# Side-chain replacements in a minibinder against a Pedobacter ECF sigma factor

The target was an RNA polymerase sigma-70 factor of the ECF subfamily from Pedobacter, possibly a single domain of it.

Target sequence: MANYNTFSDLELISLLKDSAHDQKAFSEIYSRYVRVLIRFAESKLYTLEDARDVIHDLFTGLWDERSTLEIQESLKSYLFGIAKYKIINKIRKNIVRESYAEKLRTLSPAYHSLEEELNAKELRTNVRSKLDQLPQKTRYIYQSSRDEHKSIKEIAEELNLSDQTVKNQISIALNHLRKSLSAFFFCLF

Starting binder sequence: MTLMEFIEKFLKDLGYDEKSIEKELKKIEKFLKKIKKKKNNKKAKKKIKIFLEKFLVLLEIFF

Co-folded model of the target and the binder:
């Protein structure tokens, strides 16, 4: 009955801010993205329970903050960005719980020392530089998968390639990045 | 899932072979055991924090 499934993501974002339409707009956004987000989270968290927990928390937050949303990218990229943040935070909590220093559980995720910020920036710069060394097509395929969160099938259809060719190109990119990582474990000692 | 299990899975996802994974995990275990001996040492707690944050940054980069 509700034809919200015909609205674009941009239209749904606008409707989400309108109290007359917010519940139906939210329901449609949830239907579009919940399964792919859970699948993504499960691939990183390795348990369905943790993945569901993270993604339902994501949607609770989306609902709570709906009136103040400022989305300058696609809705998909926005949701995946939040998912990545929440997945990392879930992993941090799991690690600390298992852990080597009970005091780390009380540290704010937002607080970082200057040393930690510089180390993270250096690592990101190194990876960016190595991505720039890839052939344009390989880099496009990798970034489509990582930054645009396109499936292998979606990328293959877009570029008129086989699924296996897309998988191979992603593997090439990952192998290149792996080789370019400085001995990150040496930096820990 | 434990820290060592997350690290093992991360290295597998990056395409490391089993010998390289075993080697890196042993290095990490040795590092963490050394820090455990220094309980309540401010320097040791800082080293664990830096290690965990670097690992989490690597996860973020390769997500």
């Amino acid at each position: 009955m509700a034809n919200y499934n015909t609205f674009s993501d941009l239209e749904l974002i606008s409707l989400l801010k309108d109290s007359a339409h917010d519940q139906k707009a939210f329901s449609e956004i949830y239907s579009r993205y919940v399964r792919v987000l859970i699948r993504f989270a499960e691939s990183k968290l390795y348990t369905l329970e943790d993945a569901r927990d993270v993604i339902h928390d994501l949607f609770t937050g989306l609902w709570d903050e709906r009136s103040t949303l400022e989305i300058q990218e696609s809705l998909k990229s926005y949701l995946f960005g939040i998912a990545k943040y929440k997945i990392i935070n879930k992993i941090r909590k799991n690690i600390v719980r298992e852990s080597y220093a009970e005091k780390l559980r009380t540290l704010s995720p937002a607080y970082h020392s200057l040393e930690e910020e510089l180390n993270a920036k250096e690592l990101r710069t190194n990876v960016r530089s190595k991505l720039d060394q890839l052939p344009q097509k390989t880099r496009y395929i990798y970034q489509s998968s990582r930054d645009e969160h396109k499936s292998i099938k979606e990328i293959a259809e877009e570029l008129n390639l086989s699924d296996q060719t897309v998988k191979n190109q992603i593997s090439i990119a990952l192998n290149h990045l792996r080789k370019s990582l400085s001995a990150f474990f040496f930096c820990l000692f | 899932m434990t820290l060592m299990e997350f690290i093992e899975k991360f290295l597998k996802d990056l395409g490391y072979d089993e010998k390289s994974i075993e080697k890196e995990l042993k290095k990490i275990e040795k590092f963490l055991k050394k820090i455990k001996k220094k309980k309540n040492n401010k320097k040791a707690k800082k080293k664990i924090k830096i290690f965990l944050e670097k690992f989490l940054v690597l996860l973020e980069i390769f997500f």

All structures and effects on binding were computed, and none has been tested experimentally.

## K9F + D13W + I28F + L58Y

In the starting binder, the initial incumbent, K9 touched target Y46, D13 grazed target L174, I28 met target F185, and L58 lay against target L123 and L181. When these aromatic replacements were introduced, looser binding was predicted, and the candidate was dropped. It could not be placed reliably on the target, leaving the responsible replacement unidentified.

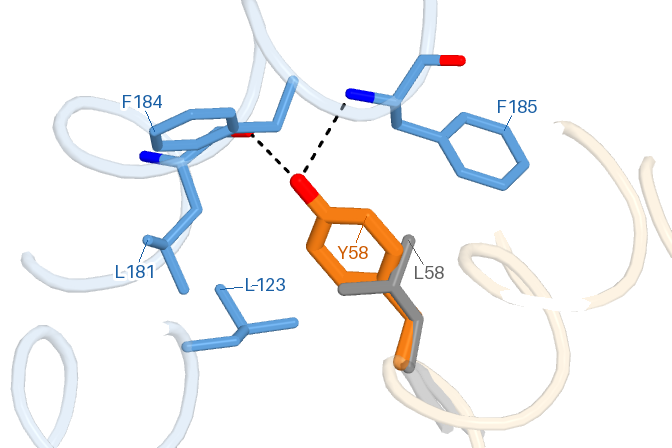
Binder L58Y near target L123, L181, F184 and F185, with the old side chain gray, the new one orange and target residues blue. These views use one predicted model apiece and draw its polar contacts as dashes; some don't hold up in repeat predictions, and the text doesn't count them.

## D13Y

Binder D13, in helix 1, made only marginal contact with target L174. With D13Y in place, predicted binding fell, and the incumbent stayed. The complex was again too uncertain to interpret. Both candidates with an aromatic residue here had lost, suggesting that a large ring suited this peripheral position poorly.

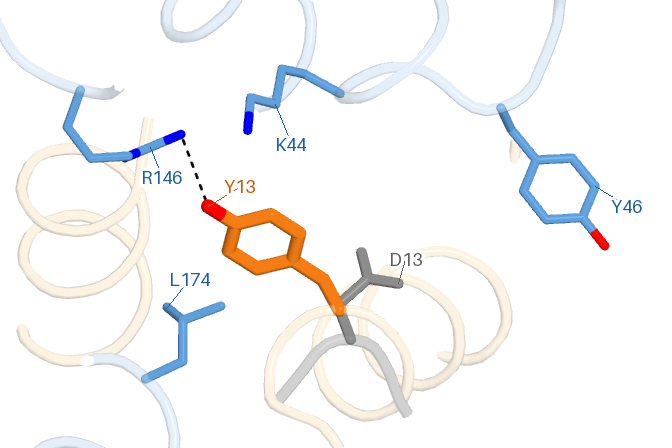
Binder D13Y near target K44, Y46, R146 and L174.

## K27R + L32Y + F62L + F63S

In binder helix 2, K27 had no stable partner and L32 touched target Y100. At the binder's C-terminus, F62 met target L174, L177 and L181, while F63 lay among target K44, K84, I87, I88 and I91. Computed against the incumbent, the candidate was negative for binding and was rejected. No dependable binding arrangement emerged. Losing both terminal rings plausibly removed important nonpolar surface, although neither change was tested alone.

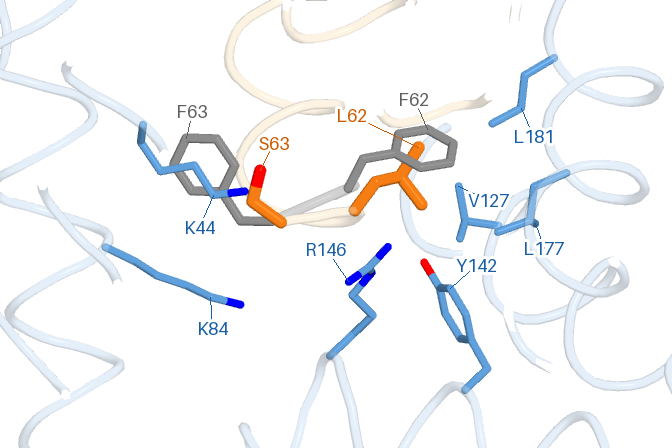
Binder F62L + F63S near target K44, K84, V127, L177 and L181.

## L56F

Binder L56, in helix 3, rested against target I88 and R92. When L56F was introduced, the prediction was for steady binding, so leucine was retained. The ring additionally reached target I91 and I95, and binder K54 gained target F184. However, binder L52 lost target I95, and binder E53 lost its salt bridge to target R92. These gains and losses may have cancelled.

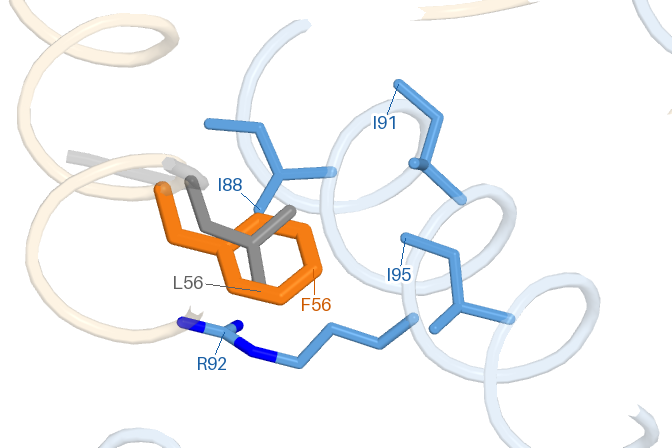
Binder L56F near target I88, I91, R92 and I95.

## F6Y

Binder F6, in helix 1, contacted target I91. With F6Y in place, predicted binding rose sharply, and the candidate became the incumbent. Tyrosine kept I91, added target Y46 and I95, and hydrogen-bonded to target N94. The site apparently suited a ring with a polar tip, which could cover nonpolar surface while pairing its hydroxyl with the asparagine amide.

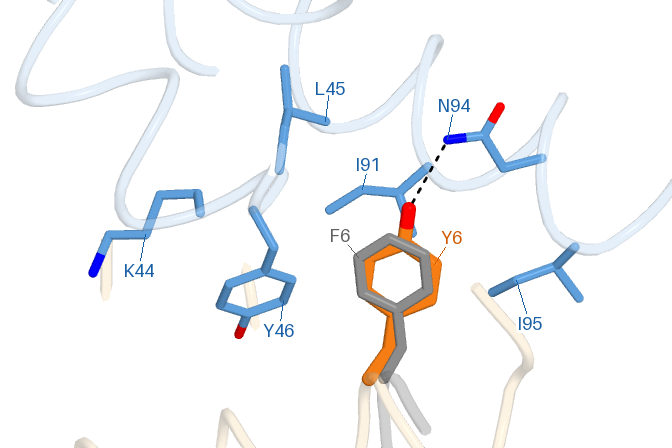
Binder F6Y near target Y46, I91, N94 and I95.

## K46R + E53D + L56M + L58F

In binder helix 3, K46 and E53 formed salt bridges with target E115 and R92, respectively. Binder L56 now touched target I88, I91 and R92, and binder L58 met target L123, L181 and F185. Computed against the incumbent, this set was negative for binding and was discarded.

Both salt bridges disappeared: binder R46 lay against target Y111, and the shorter D53 sat near the like-charged target E116. Binder M56 kept only target R92, while F58 added target F184. Poorer charge pairing and reduced coverage at position 56 probably outweighed that gain, though the effects were not separated.

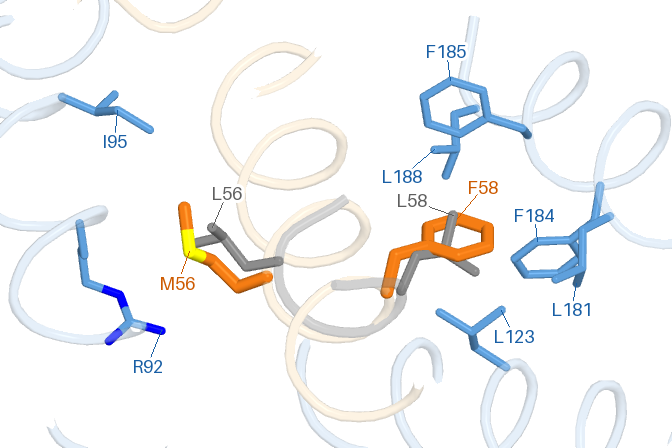
Binder L56M + L58F near target R92, I95, L123, L181, F184 and F185.

## L56I

Binder L56 spanned target I88, I91 and R92. When L56I was introduced alone, looser binding was predicted, and leucine stayed. Isoleucine retained only R92, and binder L59 also lost target I88, amid other gains and losses. Branching close to the backbone may have kept isoleucine from the surface that leucine and phenylalanine both reached.

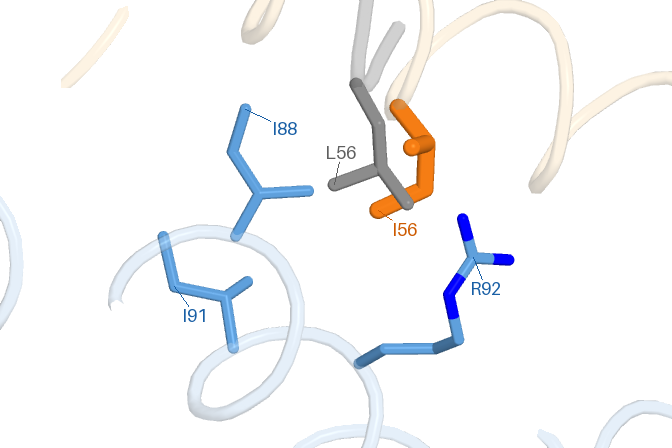
Binder L56I near target I88, I91 and R92.

## K54Q

Binder K54, in helix 3, lay against target N119 without a salt bridge. With K54Q in place, predicted binding stayed level, and the incumbent was unchanged. Glutamine touched target L188 instead, suggesting that the positive charge contributed little here.

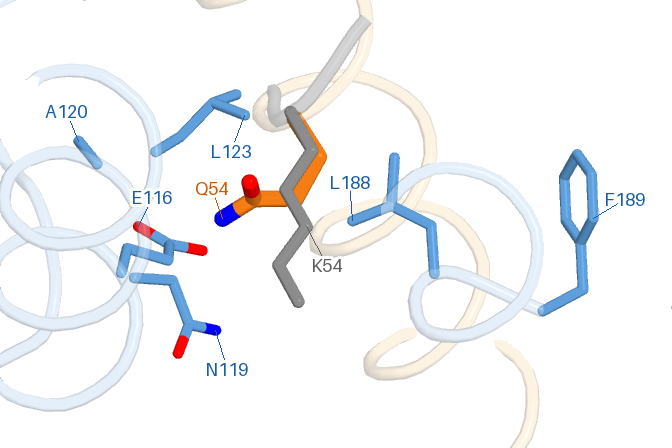
Binder K54Q near target E116, N119, L123 and L188.

## L3W + F31W + L52V + E60R

Binder L3 and L52 both touched target I95, and binder F31 met target F189. Binder E60, near the end of helix 3, contacted target I88 and formed a salt bridge with target R124. Computed against the incumbent, the combination was strongly negative for binding and was rejected.

The tryptophans kept the old partners without adding any, and the smaller V52 only brushed target I95 and L107. Binder R60 put a positive charge beside target R124. Exchanging attraction for repulsion was a likely cause, but it was not isolated.

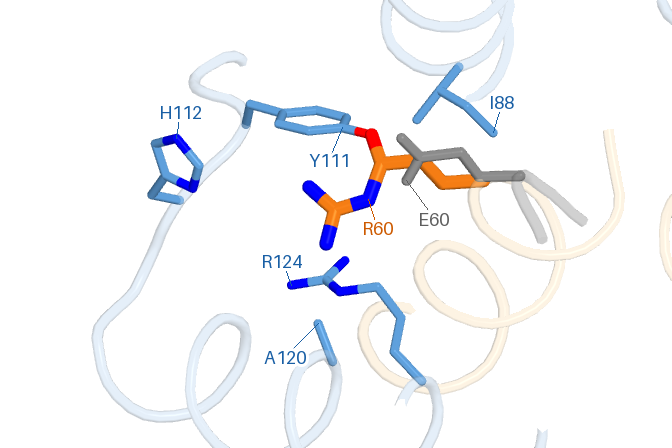
Binder E60R near target I88, A120 and R124.

## Y6F + F31L + L52G + E60N

Binder Y6 hydrogen-bonded to target N94, F31 met target F189, L52 touched target I95, and E60 paired with target R124. When these replacements were introduced, much looser binding was predicted, and none was kept. The model gave no trustworthy complex. Y6F reversed an earlier large gain and probably contributed. The candidate also lacked the charge at position 60 and carried a glycine, which tends to destabilize helices, within helix 3.

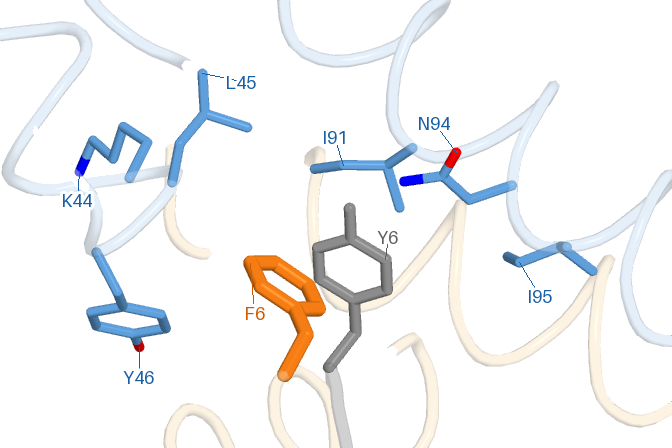
Binder Y6F near target Y46, I91, N94 and I95.

## L3Y

Binder L3, at the start of helix 1, touched target I95. With L3Y in place, predicted binding fell, and leucine was retained. Tyrosine kept I95 and added contact with target E98, including a backbone hydrogen bond, while binder I28 lost target F185. The local contacts did not explain the decline, although the distant loss hinted at a shift of the binder.

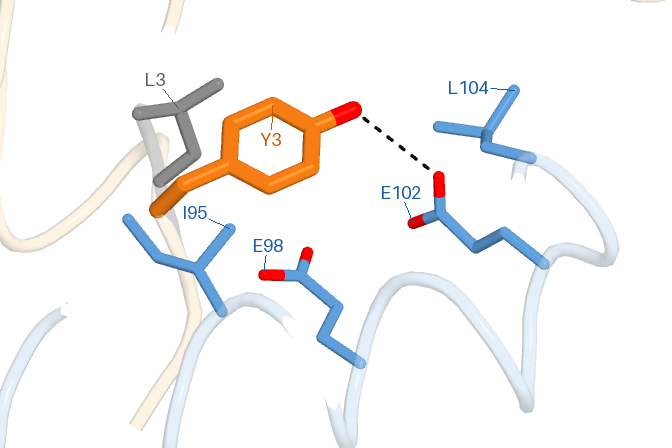
Binder L3Y near target I95, E98 and L104.

## F62Y

Binder F62, at the end of helix 3, lay against target L177 and L181. Computed against the incumbent, F62Y was negative for binding and was not adopted. Tyrosine lost L181, and binder I28, E60 and F63 lost contact with target F185, I88 and F40, respectively. Binder I35 gained a backbone hydrogen bond to target K103. Unlike at position 6, the added hydroxyl found no hydrogen-bond partner, which probably made it costly on this leucine-rich surface.

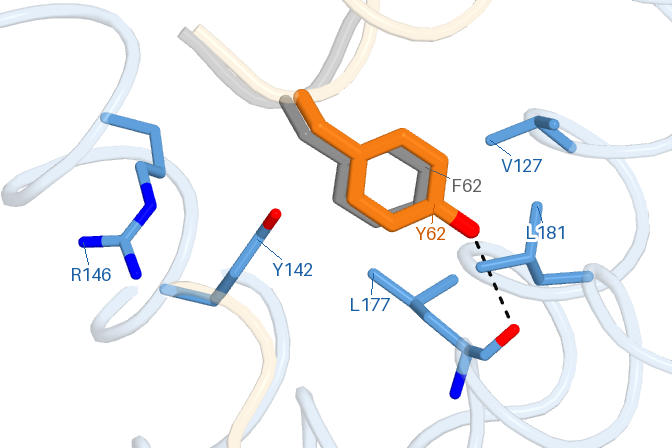
Binder F62Y near target V127, Y142, L177 and L181.

## F10V + K46Y + F55W + L56I

Binder F10 grazed target F185, which binder F55 also touched. Binder K46 paired with target E115, and L56 covered target I88, I91 and R92. When the set was introduced, much looser binding was predicted, and the incumbent stood.

Binder V10 only skimmed target Y46, W55 had no stable partner, and I56 lost target I91. The new tyrosine at binder position 46 hydrogen-bonded to target E115 in place of the salt bridge. Binder Y6 lost target I95 and its hydrogen bond to target N94, bonding to the target K44 backbone instead. L56I had been unfavorable alone, and the disturbance of Y6 may have deepened the loss.

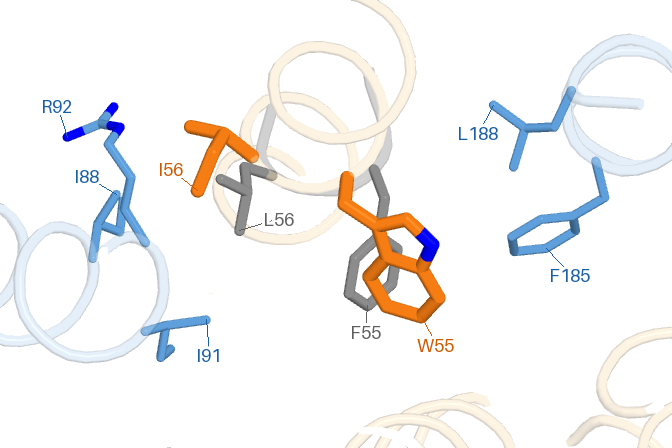
Binder F55W + L56I near target I88, I91, R92, F185 and L188.

## L14M + E24H + K54M + V57T

Binder L14, in helix 1, made a backbone hydrogen bond to target R178, while E24, in helix 2, had no stable partner. Binder K54 touched target N119, and V57 met target A120 and L123. With these replacements in place, predicted binding rose, and all were carried into the new incumbent.

Binder M14 kept the hydrogen bond and lay against target L174, R178 and L181. Binder M54 kept N119 and added target F184 and L188. T57 preserved valine's contacts, and H24 remained unengaged. The flexible, nonpolar methionines plausibly improved coverage of the target's hydrophobic C-terminal region, but no replacement could be credited individually.

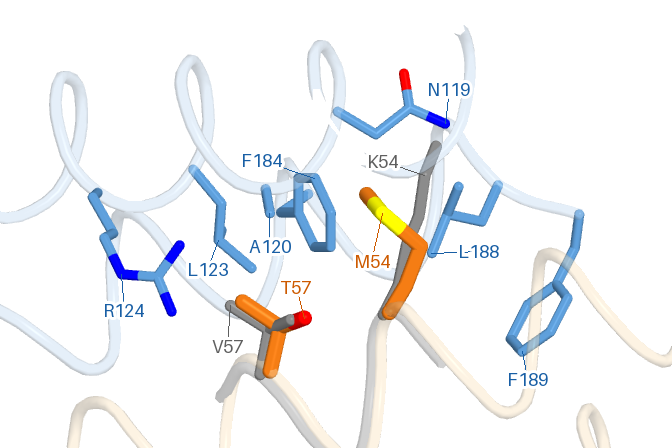
Binder K54M + V57T near target N119, A120, L123, F184 and L188.

## E5K

Binder E5, in helix 1, had no lasting contact with the target. Computed against the incumbent, E5K was positive for binding and was adopted. Lysine lay against target Y46 and formed a backbone hydrogen bond with it. Binder M1 moved from Y46 to target Y100, and binder T2 gained target N94 and I95, while K9 lost target Y46 and L58 lost target F184. The long lysine chain may have suited the aromatic ring and helped reseat the binder's N-terminus.

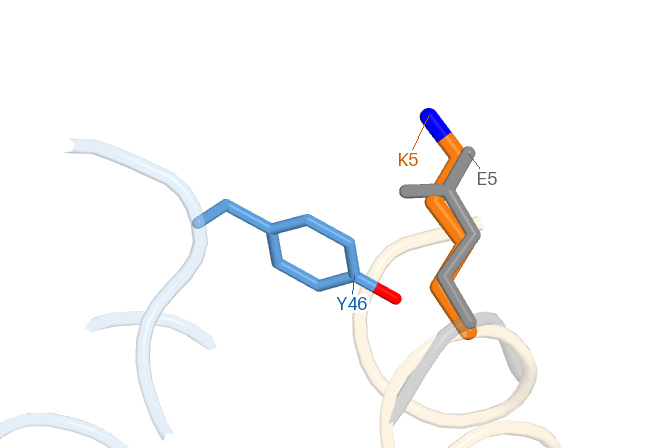
Binder E5K near target Y46.

## Best design and target preferences

The best design carried E5K + F6Y + L14M + E24H + K54M + V57T. Its interface was modelled with confidence, and its predicted binding was far better than that of the starting binder.

Final binder sequence: MTLMKYIEKFLKDMGYDEKSIEKHLKKIEKFLKKIKKKKNNKKAKKKIKIFLEMFLTLLEIFF

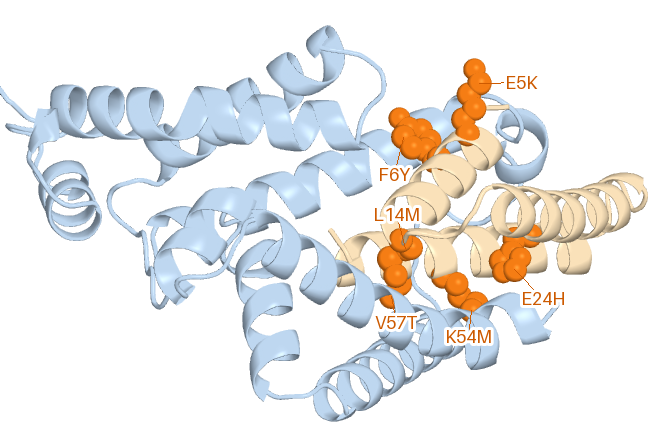
The final complex, with the target pale blue, the binder pale orange and side chains that differ from the start as orange spheres.

The predictions favored a largely nonpolar interface with well-placed polar partners. In binder helix 1, the clearest preferences were tyrosine at position 6, against target Y46, I91 and I95 and hydrogen-bonded to N94, and lysine at position 5 beside target Y46. Binder position 56 suited leucine or phenylalanine over target I88 and R92, and position 62 suited phenylalanine near target L177.

On evidence from combined replacements only, the predictions also favored methionine at binder positions 14 and 54, facing target L174, L181, F184 and L188. The same kind of evidence supported keeping binder L52 against target I95, F63 among target I87, I88 and I91, and glutamates at 53 and 60 opposite target R92 and R124.

The predictions disfavored tyrosine at binder positions 3, 13 and 62 and isoleucine at 56. Candidates that placed like charges together or stripped the binder's C-terminal rings also fared poorly, and extra bulk or extra contacts did not by themselves improve predicted binding.